# Substitutions in an antibody Fv directed at adenylosuccinate synthetase

The target was adenylosuccinate synthetase from Amniota: MTLTNVVLCSLALTKLDILDVLDEIKIGVAYKLGGKRIPYFPANQEILQKVEVEYETMPGWKTDTTGARKWEDLPPKAQNYIRCVENHVGVPVKWVGVGKSRESMIQLF

The starting Fv, numbered sequentially along each chain, was: VH: QVHLEESGGGLVKPGGSLRLSCVASGFNFRVHDMSWIRQAPGKGLEWLSYIYRDGSPASNADSMKGRFTISRDNARSSLYLQVHSLRVEDTAVYYCARHFYYPNGDSGTLDHWGQGTLVTVSS VL: QSALTQPPSASGTPGQRVTISCSGSSSNIGAYDVHWYQQLPGTAPKLLIYSNSRRPSGVPDRFSGSRSGTSASLAISGLRSEDEADYYCAAEGEKINSEVFGTGTKVTVL

This is the structural model for those sequences.
């Protein structure tokens, strides 16, 4: 049996503040390749370009996040959104952007 | 296929120690918080401990009484529970379970469980 | 933390509807979503209902859940022999990231 190394990457979720006003937010819950649901986020860049995302909706947080600078500043529903993205995508979120400036990038780990 | 497999259970005498392991496969272990849960023979489920994805301990049940230490090794996709000063009432099947966050939830759920490993404390 | 209170048993004949109550407090069920787990004999628990009323993929729609105030309920309609199992409710407890399970209900199909 040959062990396969998994290449781990991390995500930046930019412009989270754009979602602040929404009543409902669409969240990716599955990946499709050629119309067929796949269980893992692909590591291959060529395959990744062909992936489609299946969405579900969740309630929006309706709270201004632009002043947030650390995880604890984010509304609970925004925290849940980020955790939900991580769990469904299978890739950790390292940065969250809540504005245009670099100081509005929240580093989570 | 999401899979969790516990090991390290066995027969120990009161006062003894064990290290329980849980190996994860089929998902990215490092994006999930994890818990240990136990079930004494003929009894209900008892949550024991919660650990964050980064390895920091989050919360422990009062029943742990400082005798149980949760840890994880994300590079090995493994969760651990070090149990010390075992007592007869610690006899149980010990499960690991992963937390999963759904879009319409306000907390994580234990969406996948291992098969459990039996710890028997007896003289 | 006290366990959530469930009746120790419930029973029905095939095709009947069985309901299982789960009682907690303002610090658990009153504040957080309720989840339900099914434990078939000799097996590990399996997630049955999440977020009060939602079914994960693969759980038949004859299983339904609800939450009101500090109580929750699981209903099994169209009872089948394979539903004979122990059922546990769960919610986040008073401490952050703690879990509280119910006392468990054994469902018997007569």
């Amino acid at each position: 049996m040959t062990l396969t190394n998994v290449v781990l990457c991390s995500l930046a979720l930019t412009k989270l503040d754009i979602l602040d006003v929404l009543d409902e937010i669409k969240i990716g819950v599955a990946y499709k390749l050629g119309g067929k649901r796949i269980p893992y986020f692909p590591a291959n860049q060529e395959i990744l370009q062909k992936v489609e995302v299946e969405y579900e909706t969740m309630p929006g947080w309706k709270t201004d996040t632009t002043g947030a600078r650390k995880w604890e500043d984010l509304p609970p529903k925004a925290q849940n959104y980020i955790r939900c993205v991580e769990n469904h995508v299978g890739v950790p979120v390292k940065w969250v952007g809540v504005g245009k400036s670099r100081e509005s990038m929240i580093q989570l780990f | 296929q999401v899979h969790l497999e516990e090991s390290g259970g066995g027969l120990v005498k009161p006062g003894g120690s064990l290290r329980l392991s849980c190996v994860a496969s089929g998902f990215n272990f490092r994006v999930h918080d994890m818990s240990w849960i136990r079930q004494a023979p003929g009894k209900g489920l008892e949550w024991l401990s919660y650990i964050y994805r980064d390895g920091s301990p989050a919360s422990n049940a009062d029943s742990m009484k400082g005798r149980f230490t949760i840890s994880r090794d994300n590079a090995r996709s493994s969760l651990y529970l070090q149990v010390h000063s075992l007592r007869v009432e610690d006899t149980a099947v010990y499960y690991c379970a992963r937390h999963f966050y759904y879009p319409n939830g306000d907390s994580g759920t234990l969406d996948h469980w291992g098969q459990g490993t039996l710890v028997t404390v007896s003289s | 933390q006290s366990a959530l209170t469930q009746p120790p048993s419930a029973s029905g004949t095939p095709g009947q509807r069985v309901t299982i109550s789960c009682s907690g407090s303002s610090s658990n069920i009153g504040a957080y979503d309720v989840h339900w787990y099914q434990q078939l004999p000799g097996t590990a628990p399996k997630l049955l209902i999440y977020s009060n009323s939602r079914r994960p993929s693969g759980v038949p729609d004859r299983f339904s859940g609800s939450r009101s105030g500090t109580s929750a309920s699981l209903a099994i309609s169209g009872l089948r022999s394979e539903d004979e199992a122990d059922y546990y409710c769960a919610a986040e407890g008073e401490k952050i990231n703690s879990e509280v399970f119910g006392t468990g209900t054994k469902v018997t199909v007569l």

All structures and effects on binding were computed rather than measured.

## Trial 1: VH R30Y and P103R

Together, VH R30Y and P103R were predicted to impair binding severely. VH Arg30 had made no lasting contact, whereas Pro103 had rested against target Ile27, Glu56 and Cys84. The variant could not be placed reliably. Arginine may have suited this partly apolar patch poorly, but neither substitution was tested alone. The starting Fv remained the working design.

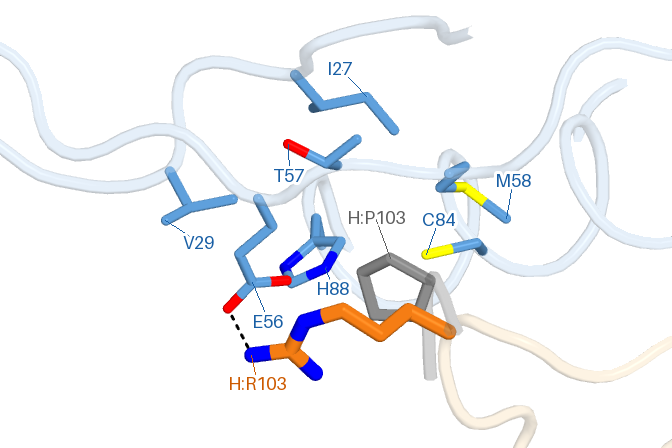
VH P103R near target Ile27, Glu56 and Cys84, with the old side chain gray, the new one orange and target residues blue. The close-ups each come from a single predicted structure, whose polar contacts are dashed; a bond that most other predictions lack is treated as absent in the text.

## Trial 2: VH R53K and P103W

Predicted affinity rose with VH R53K and P103W, and both entered the working design. VH Trp103 kept the proline's partners, reached target Val29, Met58, Val85 and His88, and hydrogen-bonded to His88. The indole plausibly filled a largely hydrophobic site while supplying a polar NH. VH Lys53 preserved the salt bridge to target Glu86 without the arginine's close approach to the like-charged target Arg83. Elsewhere, VH Asn104 gained a backbone hydrogen bond with target Thr57, and VL Arg54 a salt bridge with target Glu56. The credit could not be divided between the substitutions.

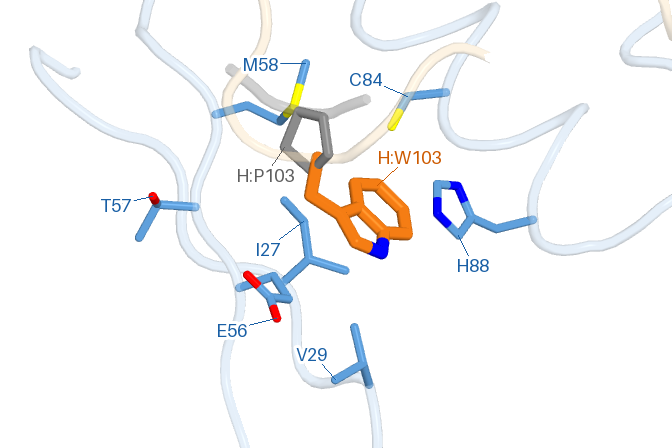
VH P103W among target Ile27, Val29, Met58, Cys84 and His88.

## Trial 3: VH D54S

VH D54S was superior by the score and was carried forward. Asp54 had lacked a stable partner, while the serine grazed target Leu108 and Phe109. Removing a charge beside these apolar side chains may have lowered the cost of excluding water. Hydrogen bonds also appeared from VH Lys53 to the target Val93 backbone and from VH Tyr101 to target Arg83, although the VL Arg54 salt bridge was lost.

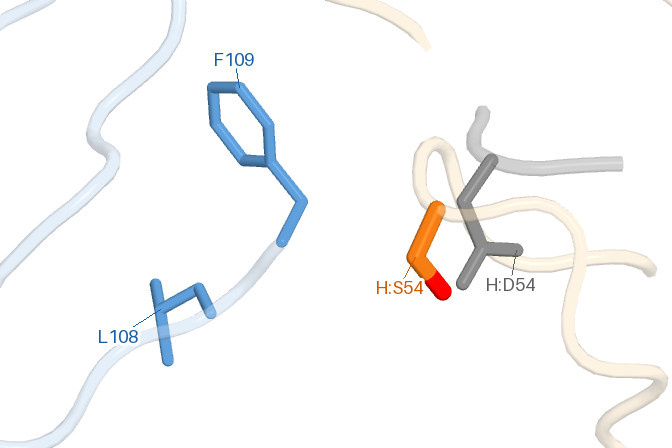
VH D54S beside target Leu108 and Phe109.

## Trial 4: VH F100G and D106N

With VH F100G and D106N, predicted affinity fell sharply, and the pair was discarded. VH Phe100 had lain against target Asn87 and His88, and the VH Asp106 backbone had hydrogen-bonded to target Asn80. No dependable complex emerged. Glycine would remove the aromatic packing and could also loosen CDR-H3.

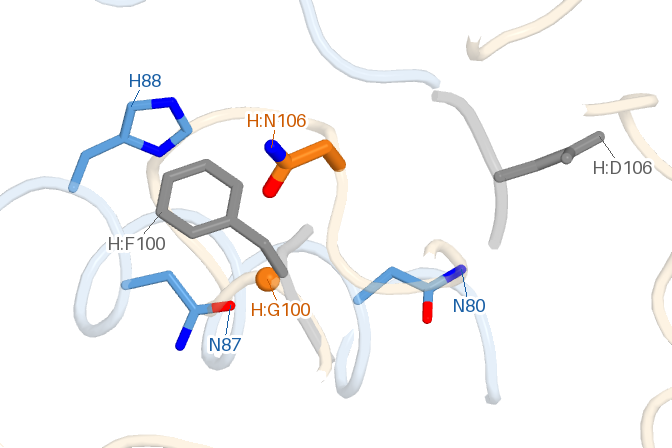
VH F100G and D106N, laid onto the earlier design's pose, near target Asn80, Asn87 and His88.

## Trial 5: VH R30L and D106N

VH R30L with D106N was predicted to improve binding and became the working design. Where VH Arg30 had only brushed target Pro92, leucine packed against both Pro92 and Phe109, an apolar match. VH Asn106 kept the backbone bond to target Asn80. In addition, VH Tyr50 hydrogen-bonded to target Arg83, and VH Lys53 and Ser54 settled against target Leu108 and Phe109, respectively. VH Asn28 lost its bond to the target Gly90 backbone.

The contacts pointed toward leucine, although its effect was not isolated. Tolerance of D106N here also suggested that F100G had been the liability in trial 4.

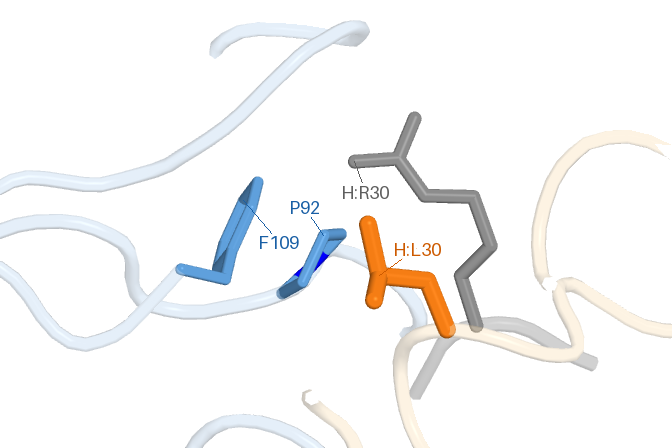
VH R30L beside target Pro92 and Phe109.

## Trial 6: VH N28I and S107Y

The combination of VH N28I and S107Y was far inferior by the score and was dropped. VH Asn28 had skimmed target Gly90 and Pro92, and isoleucine skimmed only Gly90. VH residue 107 remained in marginal contact with target Asn80. These small differences did not explain the loss.

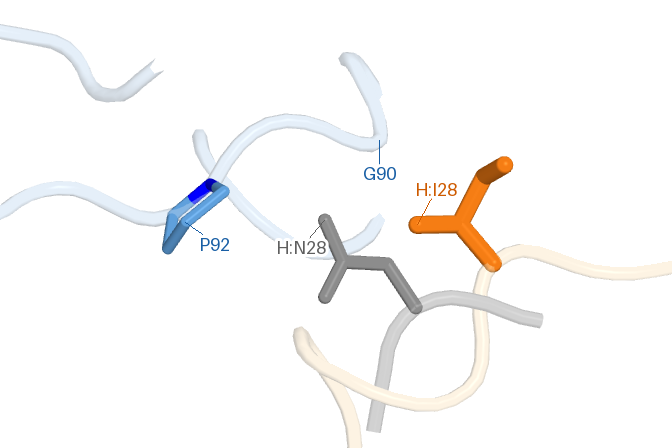
VH N28I near target Gly90 and Pro92.

## Trial 7: VH V31T and K53R

Predicted affinity fell after VH V31T and K53R, so neither was kept. VH Thr31 retained most of the valine's contacts, including the backbone bond to target Asn87, but no longer packed against that residue. VH Arg53 maintained the bonds to target Glu86 and Val93 while shifting from target Leu108 to Phe109, which VH Leu30 ceased to contact. Either added polarity at position 31 or a bulkier cation at 53 could have disturbed the packing.

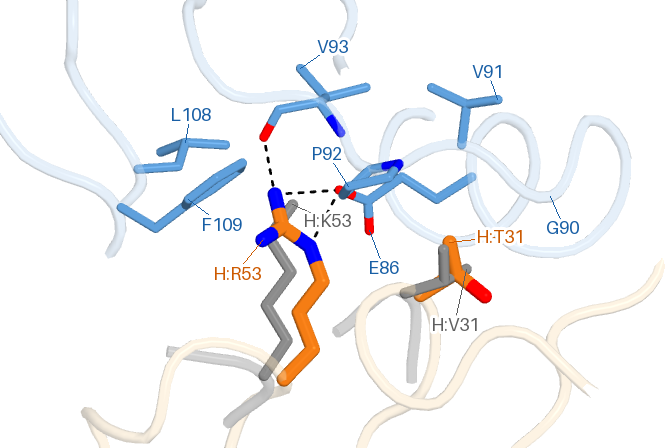
VH V31T and K53R with target Glu86, Pro92, Val93, Leu108 and Phe109.

## Trial 8: VH Y50L

VH Y50L was predicted to impair binding and was not adopted. The tyrosine had hydrogen-bonded to target Arg83, whereas leucine, shorter and without a hydroxyl, found no consistent partner. VH Leu30 and Ser54 also lost their packing against target Phe109, as did VH Pro57 against target Glu72. Tyr50 may therefore have helped seat the surrounding loops.

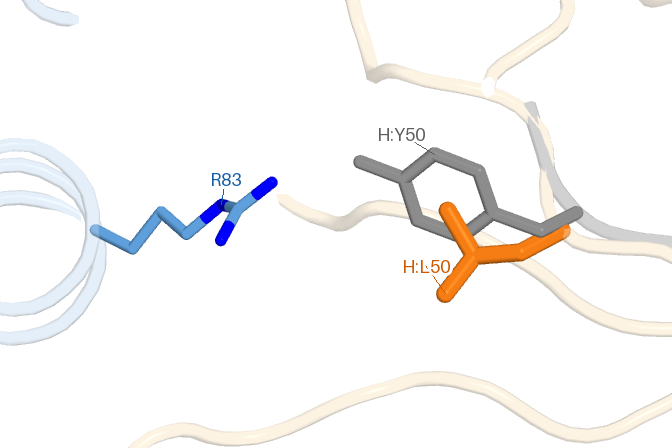
VH Y50L near target Arg83.

## Trial 9: VH L30W and Y101Q

Introducing VH L30W and Y101Q made predicted affinity fall steeply, and the working design stood. VH Leu30 had contacted target Pro92 and Phe109, while VH Tyr101 had covered target Asn80, Arg83 and Cys84. The variant's binding orientation was uncertain. Tryptophan may have been too large, or glutamine a poor replacement for a ring lying along the target helix.

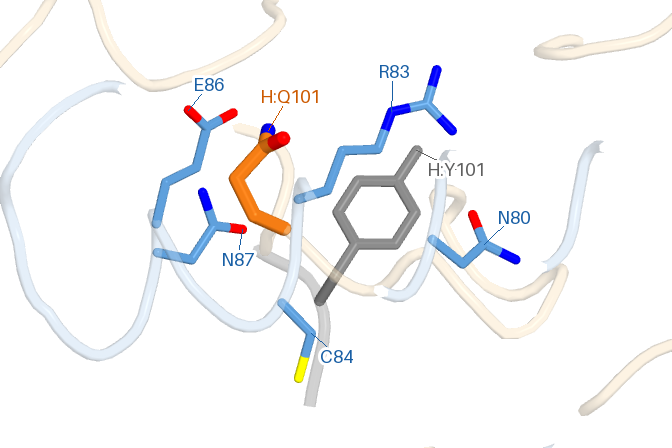
VH Y101Q, superposed on the earlier design's pose, with target Asn80, Arg83, Cys84 and Asn87.

## Trial 10: VH W103E and N104T

VH W103E plus N104T was markedly inferior by the score and was set aside. VH Trp103 had occupied the hydrophobic site, and Asn104 had hydrogen-bonded to Glu56 and Thr57 on a target strand. No reliable complex was obtained. Glutamate would bring a negative charge among apolar residues and near target Glu56, while threonine might not reproduce the amide's bonds.

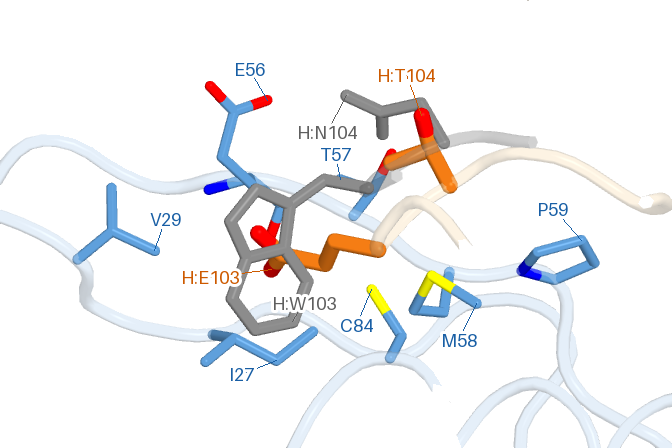
VH W103E and N104T, overlaid on the earlier design's pose, near target Ile27, Glu56, Thr57 and Met58.

## Trial 11: VH Y52H

VH Y52H left predicted affinity essentially unchanged. Histidine lay against target Trp71 as tyrosine had, suggesting that either aromatic ring could serve. The working design kept tyrosine.

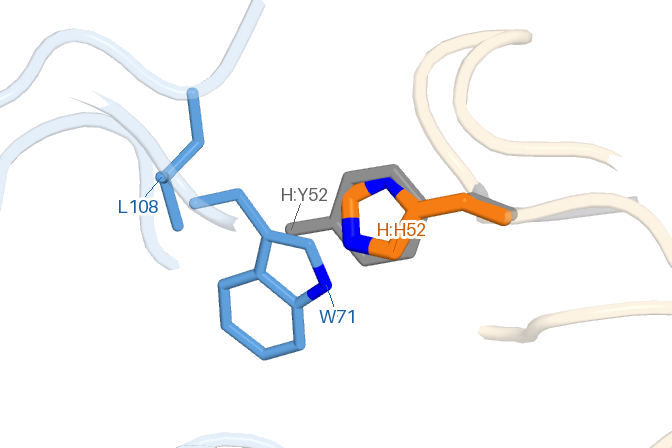
VH Y52H with target Trp71 and Leu108.

## Trial 12: VH W103E and G105I

VH W103E and G105I were predicted to impair binding greatly and were rejected. VH Gly105 had lightly touched target Met58 and Pro59, next to the extensive contacts of VH Trp103. This variant also lacked a trustworthy placement. Loss of the indole was a plausible cause shared with trial 10, although a branched residue replacing glycine could have strained the loop.

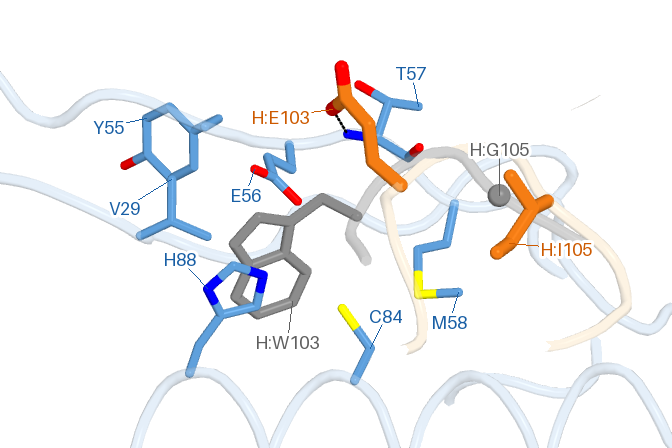
VH W103E and G105I near target Val29, Glu56, Met58 and His88.

## Trial 13: VH H99Y and Y101F

A large fall in predicted affinity followed VH H99Y and Y101F, and neither was retained. VH residue 99 only grazed target Asn87 before and after. VH Phe101 preserved the ring packing but, lacking the hydroxyl, lost the hydrogen bond to target Arg83. The bond from VH Tyr50 to Arg83 disappeared too, along with some packing on target Leu108 and Phe109. The bonds to Arg83 probably mattered, but crowding by VH Tyr99 could not be excluded.

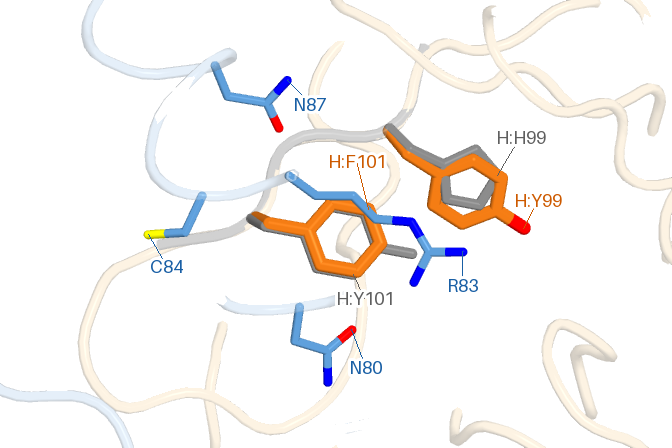
VH Y101F and H99Y with target Asn80, Arg83, Cys84 and Asn87.

## Trial 14: VH K53Y

By the score, VH K53Y was far inferior, so lysine stayed. Tyrosine hydrogen-bonded to target Glu86 and the Val93 backbone, but the salt bridge to Glu86 was gone. VH Leu30 also lost its packing against target Pro92 and Phe109. A bulky neutral donor apparently could not replace the cation, despite new contacts elsewhere.

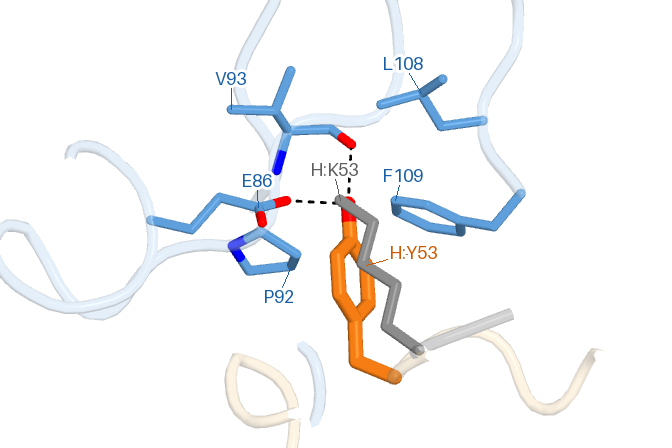
VH K53Y among target Glu86, Pro92, Val93 and Phe109.

## Trial 15: VH G105R

VH G105R was predicted to impair binding substantially and was not carried forward. Arginine added only a glancing contact with target Asn80 to the glycine's slight ones with target Met58 and Pro59. Meanwhile, VH Leu30 lost its apolar packing and VH Tyr50 its bond to target Arg83. These distant losses suggested that the side chain altered the loop or the seating of the Fv.

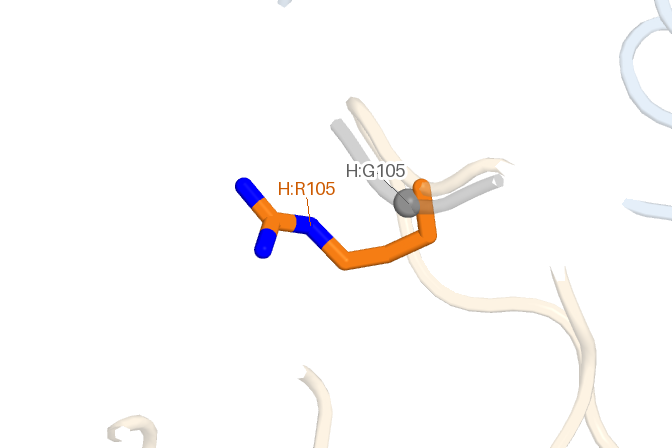
VH G105R, with no target residue near enough to be drawn.

## The final design and what the target favored

The best design came from trial 5 and carried VH R30L, R53K, D54S, P103W and D106N. It was far superior to the starting Fv by the score, and its interface was predicted with confidence.

Its sequence was: VH: QVHLEESGGGLVKPGGSLRLSCVASGFNFLVHDMSWIRQAPGKGLEWLSYIYKSGSPASNADSMKGRFTISRDNARSSLYLQVHSLRVEDTAVYYCARHFYYWNGNSGTLDHWGQGTLVTVSS VL: QSALTQPPSASGTPGQRVTISCSGSSSNIGAYDVHWYQQLPGTAPKLLIYSNSRRPSGVPDRFSGSRSGTSASLAISGLRSEDEADYYCAAEGEKINSEVFGTGTKVTVL

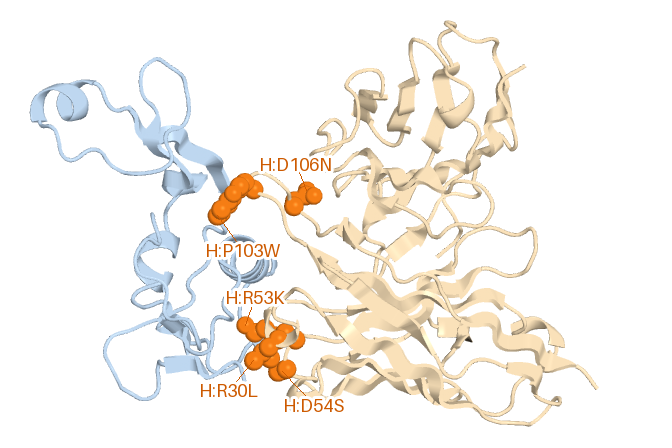
The final complex, with the target pale blue, the binder pale orange and side chains differing from the start as orange spheres.

The predictions favored an interface carried mainly by VH. In CDR-H3, they favored tryptophan at 103 for the hydrophobic site around target Ile27, Val29 and Met58, and an amide at 104 for the target strand. Aromatic rings at VH 100 and 101 covered the target helix from Asn80 to His88. Target Arg83 was met by the hydroxyls of VH Tyr50 and Tyr101, together with VH Asp33 and VL Asn97.

Elsewhere in VH, the preferred design had moderate apolar side chains at 30 and 31 near target Pro92, lysine at 53 opposite target Glu86, and a small neutral residue at 54 beside target Phe109. Position 52 accepted tyrosine or histidine. The predictions disfavored leucine at VH 50, tyrosine at 53 and bulk in place of Gly105. On the evidence of paired substitutions only, they also argued against a charge at VH 103 or loss of the rings at 100 and 101.